User: What surface does this nanobody cover on its target, a muconolactone isomerase domain-containing protein from Streptomyces?

Target: MSQPPKTSVLAVFATTPHTTEDDIAKVVGAELAHVKELVDAGVIDRGYHRTDRRGAVLLVNAETTDAAKEILDDLPAVKAGVIELASIIPLVPLPLPQG

Starting nanobody: QVQLVESGGGLVQSGDSLRLSCTASGRLSHFWLVGWYRQAPGKRRELVADIEIDGYTDYADSVKGRFTISRDNTKDTVYLQMNSLKPEDTAVYYCNAKVYYGPDEYWGKGTQVTVSS

Predicted complex (target, then binder):
């Protein structure tokens, strides 16, 4: 069996234009629980808070951007309209020079 | 802009208890993670305890079983109950609060706790 290159999807989120701190407070508990499930399942590999604006970046183990989007659309904060997907980029590994 | 004001520090003897309070000028419910750090002279600031908005708590090993963190969002206040105090607990205790979806965090000015033997 051949193994194709591992595919990941970089998902960049931003809070939606009218999101308030109260809106975030209402969903953050459910969001943390859901993200923990995805991390434990190996679906989310890595996540970051953004410093350029309110939002997050997630590295998702998915074959395609469509597959990643289906997973990400189920996030409590997305369903609540608190965050929205600003960019979604499919990736394969970049070989780095060996030292 | 949110301000955090600590209170309840002081000089006590080994084995005594103290209760620290930290009151936020804004809504504490806007912070997903609030907690207490401490810094002894010549040491780095270290986490003592924190509590998530849903009540999940985490403690430094050195304080487990002796300290209890709680938050009361209706009073915009986080508490640290410190029992069985030891001289090693002597430090300035700082309140910290973190927002979700960003790097923003806020610190109080600190309150001194001194435990004599």

Expert: It covers a helical stretch, from Glu21 to Leu32, and the neighboring strands bearing His49 and Arg54. Numbering runs sequentially along each chain rather than following an antibody scheme. All structures here are computed, and every verdict on binding comes from a predicted score rather than a measurement.

User: What does L33I do in CDR1?

Expert: Predicted affinity falls. The binder's Leu33 has no steady contact with the target, and the mutant cannot be placed with confidence, so contacts leave the loss unexplained.

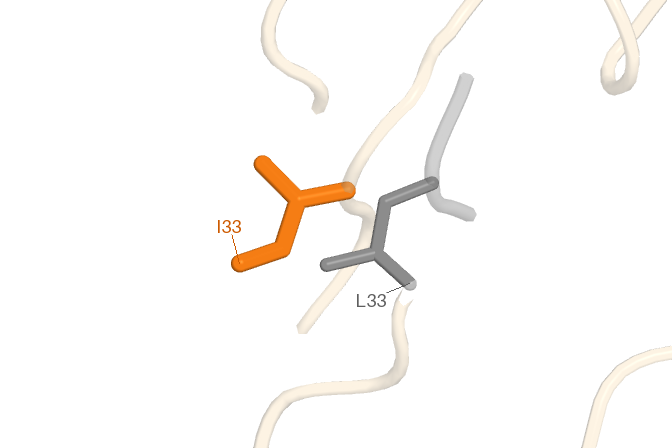
L33I, with no target residue near enough to draw; close-ups show old side chains gray, new ones orange and target residues blue. In every panel, a dashed line is a polar contact in that particular model; the text counts only contacts that most of the models share.

User: What about S29G in CDR1, with Y100R and Y101A in CDR3?

Expert: That is a large predicted loss, with no reliable pose. The binder's Ser29 only grazes target Ala25, but its tyrosines pack widely: Tyr100 on target Val28, Leu32 and His49, and Tyr101 on target Thr15, Ile24, Gly55, Ala56 and Ile83. Removing both rings probably strips away much of the nonpolar contact.

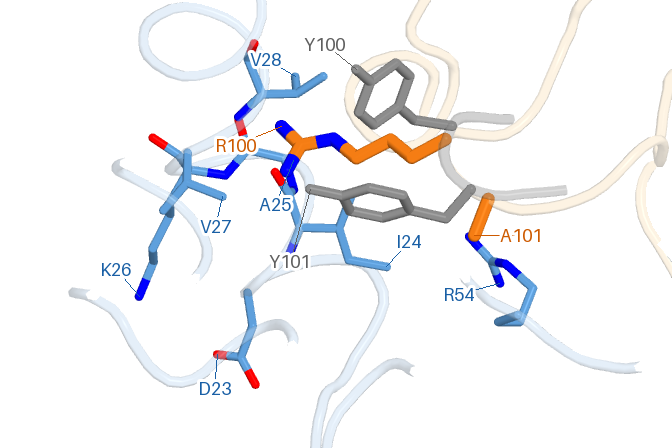
Y100R and Y101A overlaid on the earlier pose, near target Ile24, Val28 and Arg54.

User: And W32A in CDR1, with Y101L and G102K?

Expert: This mutant is superior by the score and becomes the running best. Binder Ala32 only brushes target Val28 and Leu32, where tryptophan packs, and Leu101 keeps just target Gly55. Binder Lys102 gives up glycine's backbone hydrogen bond to target His49 and rests on target Arg54, despite their like charges.

Meanwhile, binder Tyr100 trades target Leu32 and His49 for Ile24 and Glu31, and binder Pro103 moves from target Thr51 to His49. Shedding two bulky rings may let CDR3 settle differently, though no single replacement can be credited.

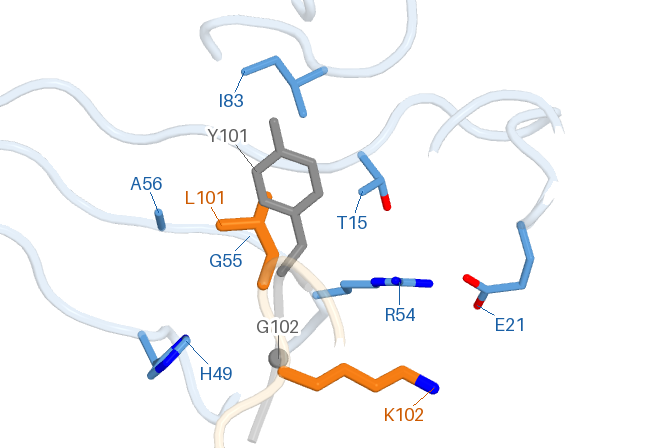
Y101L and G102K near target His49, Arg54 and Gly55.

User: How does E52V in CDR2 fare with L101Y and P103N?

Expert: Predicted affinity falls sharply, and the pose is uncertain. Valine cannot keep binder Glu52's salt bridge to target Lys36, and asparagine replaces the proline ring lying on target His49. Either change could matter, as could the extra bulk at binder position 101.

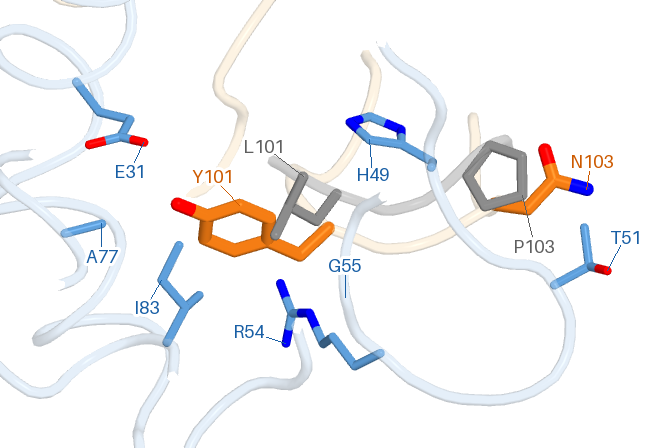
L101Y and P103N near target His49, Arg54 and Gly55.

User: What about A32W and L101Y, with Y56T in CDR2?

Expert: The combination is predicted to diminish binding. Binder Trp32 packs on target Val28 and Leu32 again, while Tyr101 covers target Ile24, Arg54, Gly55, Ala56 and Ile83 and forms a backbone hydrogen bond with Gly55. However, binder Thr56 loses tyrosine's light touch on target Lys36, and binder Asp54 leaves target Gly29. Broader CDR3 packing may come at CDR2's expense.

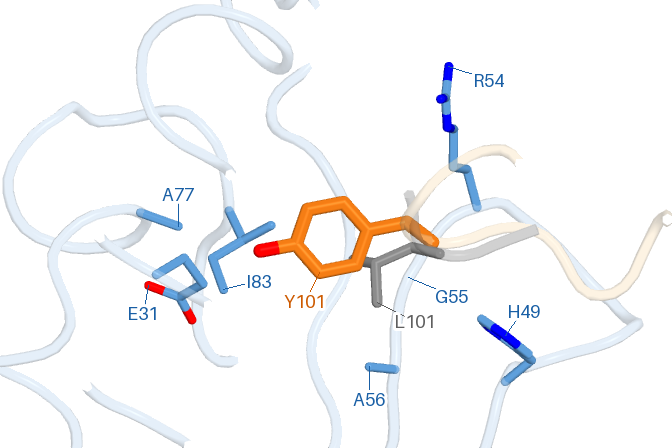
L101Y near target Arg54, Gly55, Ala56 and Ile83.

User: What does Y100F do alone?

Expert: Predicted affinity holds about level, so the running best stays. Phenylalanine keeps the packing on target Ile24, Val28 and Glu31 and the backbone hydrogen bond to target Arg54, and adds target Leu32. The hydroxyl seems dispensable.

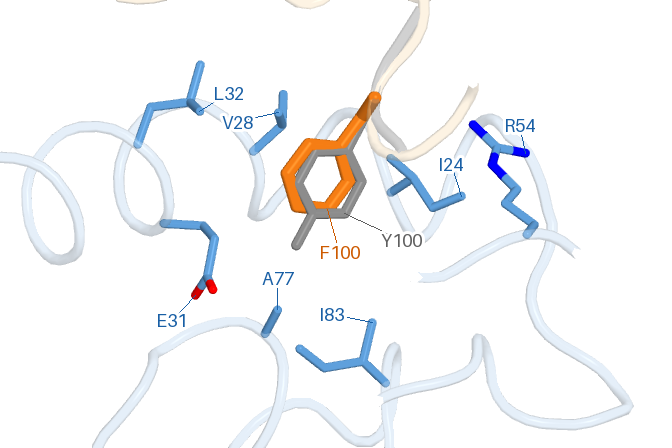
Y100F among target Ile24, Val28, Glu31 and Leu32.

User: And D54N and Y56N in CDR2, with Y100K?

Expert: The mutant is far inferior by the score and has no dependable pose. In the running best, binder Asp54 rests on target Gly29 and Tyr56 skims target Lys36. My main suspect is Y100K, which puts a flexible, charged chain where a ring covers target Ile24 and Val28.

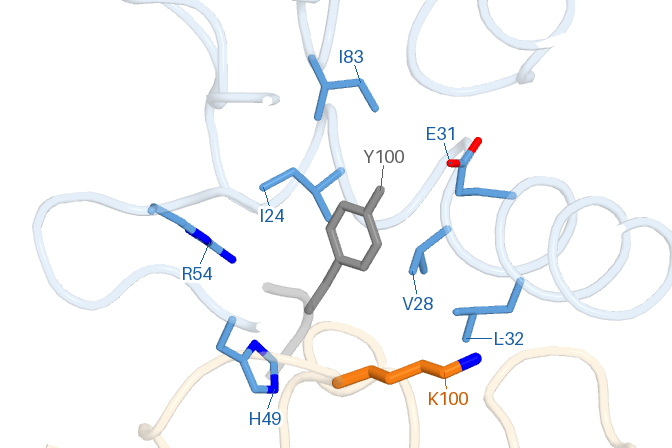
Y100K overlaid on the earlier pose, near target Ile24, Val28 and Glu31.

User: What happens with P103I in CDR3?

Expert: It brings a large predicted loss by itself, leaving the binder without a convincing placement. Proline packs on target His49 and restricts the backbone. Isoleucine is also nonpolar, so the ring's shape or rigidity is probably what counts.

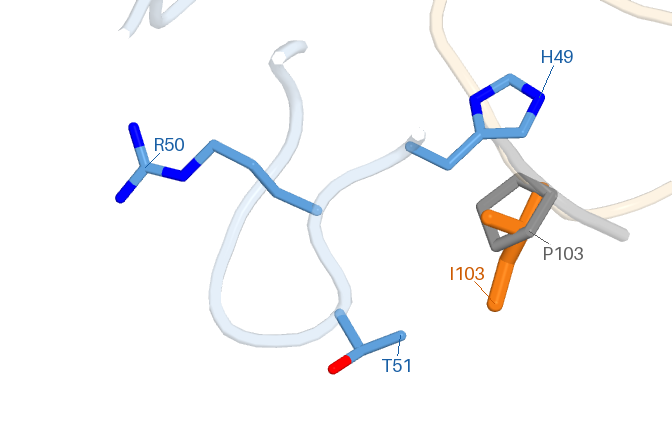
P103I overlaid on the earlier pose, beside target His49, Arg50 and Thr51.

User: How about I53F in CDR2, with Y100H and L101Q?

Expert: Together they are predicted to diminish binding greatly, and no trustworthy pose emerges. Phenylalanine may crowd the spot where binder Ile53 meets target Val28. Histidine and glutamine also add polarity where the old side chains pack on target Ile24, Val28 and Gly55.

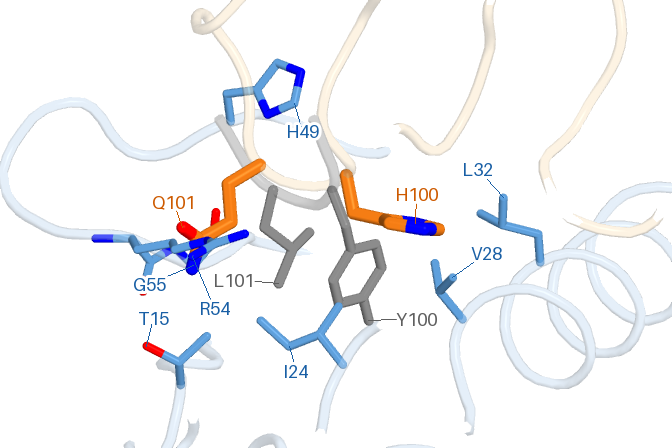
Y100H and L101Q overlaid on the earlier pose, near target Ile24, Val28 and Gly55.

User: And Y100F, L101F and K102M, all in CDR3?

Expert: Predicted affinity falls steeply, with the pose in doubt. Y100F alone is neutral, which casts suspicion on the ring replacing leucine at target Gly55, the removal of lysine from target Arg54, or the combination. Eliminating that like-charge pairing is no guarantee of a gain.

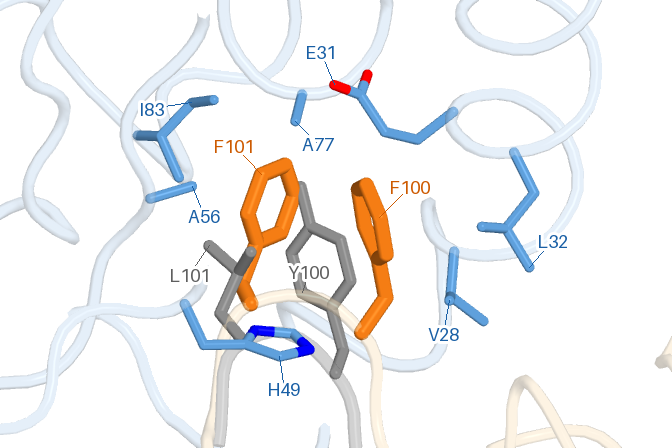
Y100F and L101F near target Val28, His49 and Ala56.

User: What does D54N do on its own?

Expert: The score is essentially unchanged, and the replacement is not kept. Asparagine rests on target Gly29 just as the similarly sized aspartate does, so the negative charge appears unnecessary.

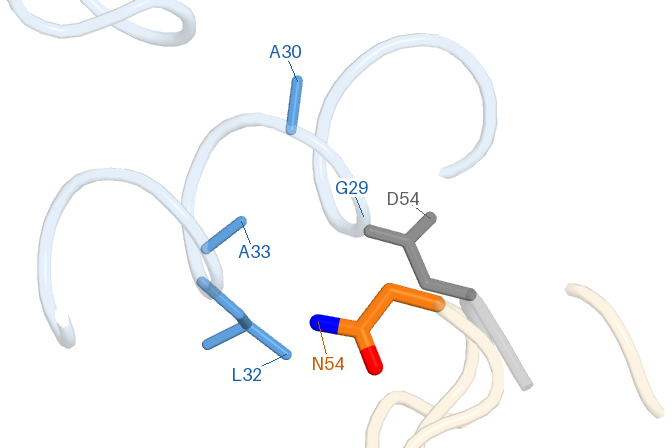
D54N beside target Gly29 and Ala30.

User: What about I53R, L101Q and P103N?

Expert: This is a large predicted loss, without a credible pose. All three swap nonpolar side chains for charged or polar ones, at contacts with target Val28, Gly55 and His49 respectively. Given P103I, losing the proline might be enough.

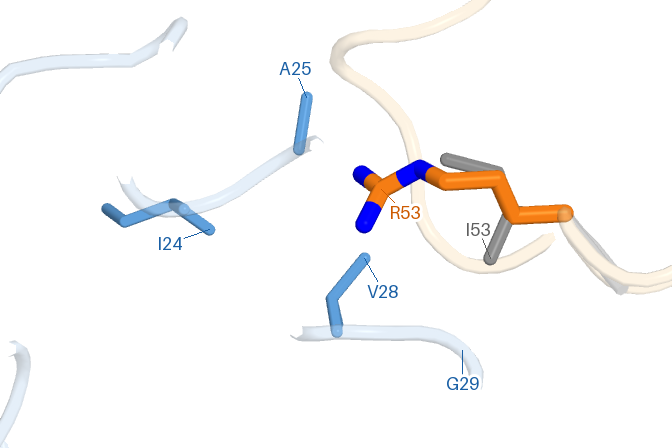
I53R overlaid on the earlier pose, near target Ala25, Val28 and Gly29.

User: And S29F with L101H and P103N?

Expert: The mutant is markedly inferior by the score, and its placement is unresolved. Phenylalanine adds bulk where serine grazes target Ala25, and histidine replaces the leucine on target Gly55. The missing proline at target His49 is again a plausible cause.

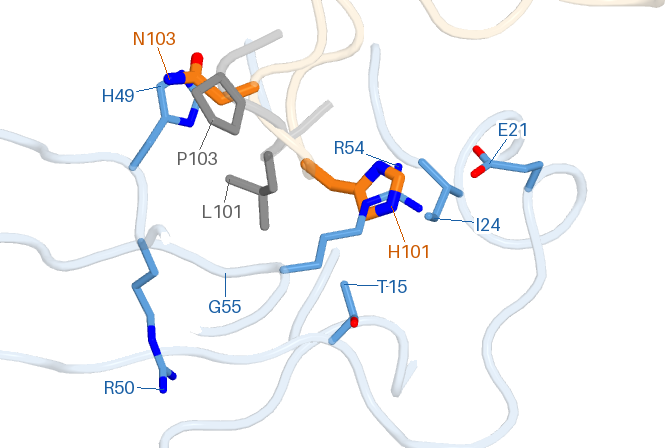
L101H and P103N overlaid on the earlier pose, near target His49, Arg54 and Gly55.

User: What does L33I do in the current running best?

Expert: Here it is predicted to boost binding, and it is carried forward. Neither side chain makes a steady target contact, so the reason is unclear. The same replacement is a predicted loss in the starting design, which suggests dependence on its surroundings, perhaps on neighboring binder residue 32 now being alanine.

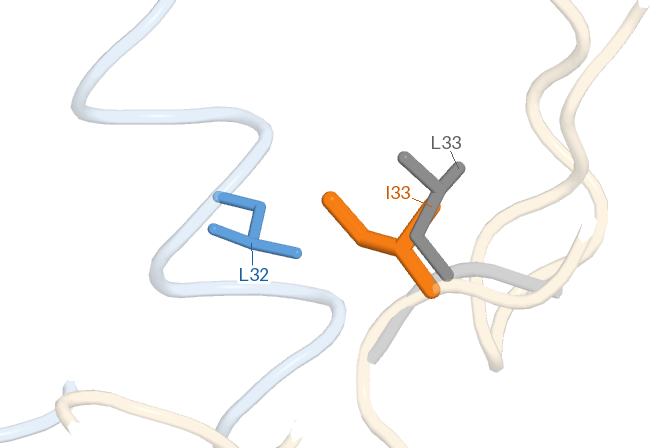
L33I near target Leu32.

User: How about I53V, with V99I and D104E in CDR3?

Expert: It is a predicted gain, and all three join the running best. Binder Val53 keeps target Val28 but gives up isoleucine's contact with Ala25. Binder Ile99 brushes target Glu21 and Arg54 as valine does, and position 104 has no steady contact either way. These small differences do not explain the gain.

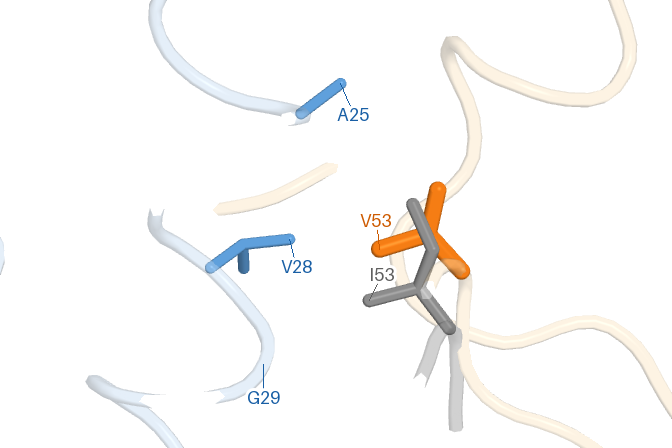
I53V beside target Ala25, Val28 and Gly29.

User: And Y100F in this background?

Expert: Predicted affinity barely moves, so tyrosine stays. Phenylalanine loses a contact with target Ile83 but retains target Ile24, Val28, Glu31 and the backbone hydrogen bond to Arg54. Again, the ring seems to matter more than its hydroxyl.

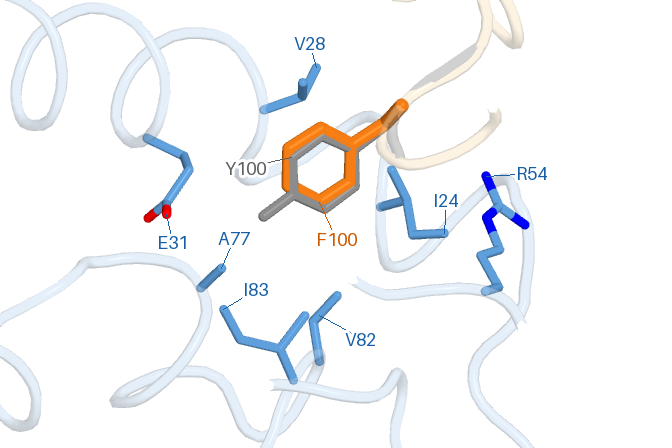
Y100F among target Ile24, Val28, Glu31 and Ile83.

User: Which design is best overall?

Expert: The one carrying W32A, L33I, I53V, V99I, Y101L, G102K and D104E. It is far superior to the start by the score, though its predicted interface is only moderately confident.

Final nanobody: QVQLVESGGGLVQSGDSLRLSCTASGRLSHFAIVGWYRQAPGKRRELVADIEVDGYTDYADSVKGRFTISRDNTKDTVYLQMNSLKPEDTAVYYCNAKIYLKPEEYWGKGTQVTVSS

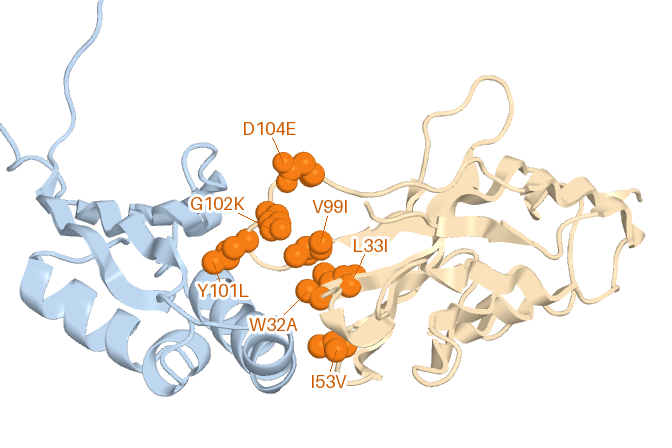
The final complex, with the target pale blue, the binder pale orange and side chains that differ from the start as orange spheres.

User: So what does this target want from a binder?

Expert: In CDR3, the predictions favor tyrosine or phenylalanine at 100, covering target Ile24, Val28 and Glu31, with a backbone hydrogen bond to target Arg54. They also favor proline at 103 against target His49. Leu101 on target Gly55 and Lys102 on target Arg54 do well as a set with binder Ala32.

Along the target helix, the best model puts compact nonpolar side chains, binder Val53 and Ile33, on target Val28 and Leu32. Aspartate or asparagine at binder position 54 suits target Gly29. Polar anchors flank this patch, though none is tested alone: binder Arg27 and His30 meet target Asp22, and binder Glu52 pairs with target Lys36.

The predictions argue against replacing the binder's Pro103 and, less directly because those replacements come in groups, against charged or more polar side chains at its positions 53 and 100, or a return to large rings at 32 and 101.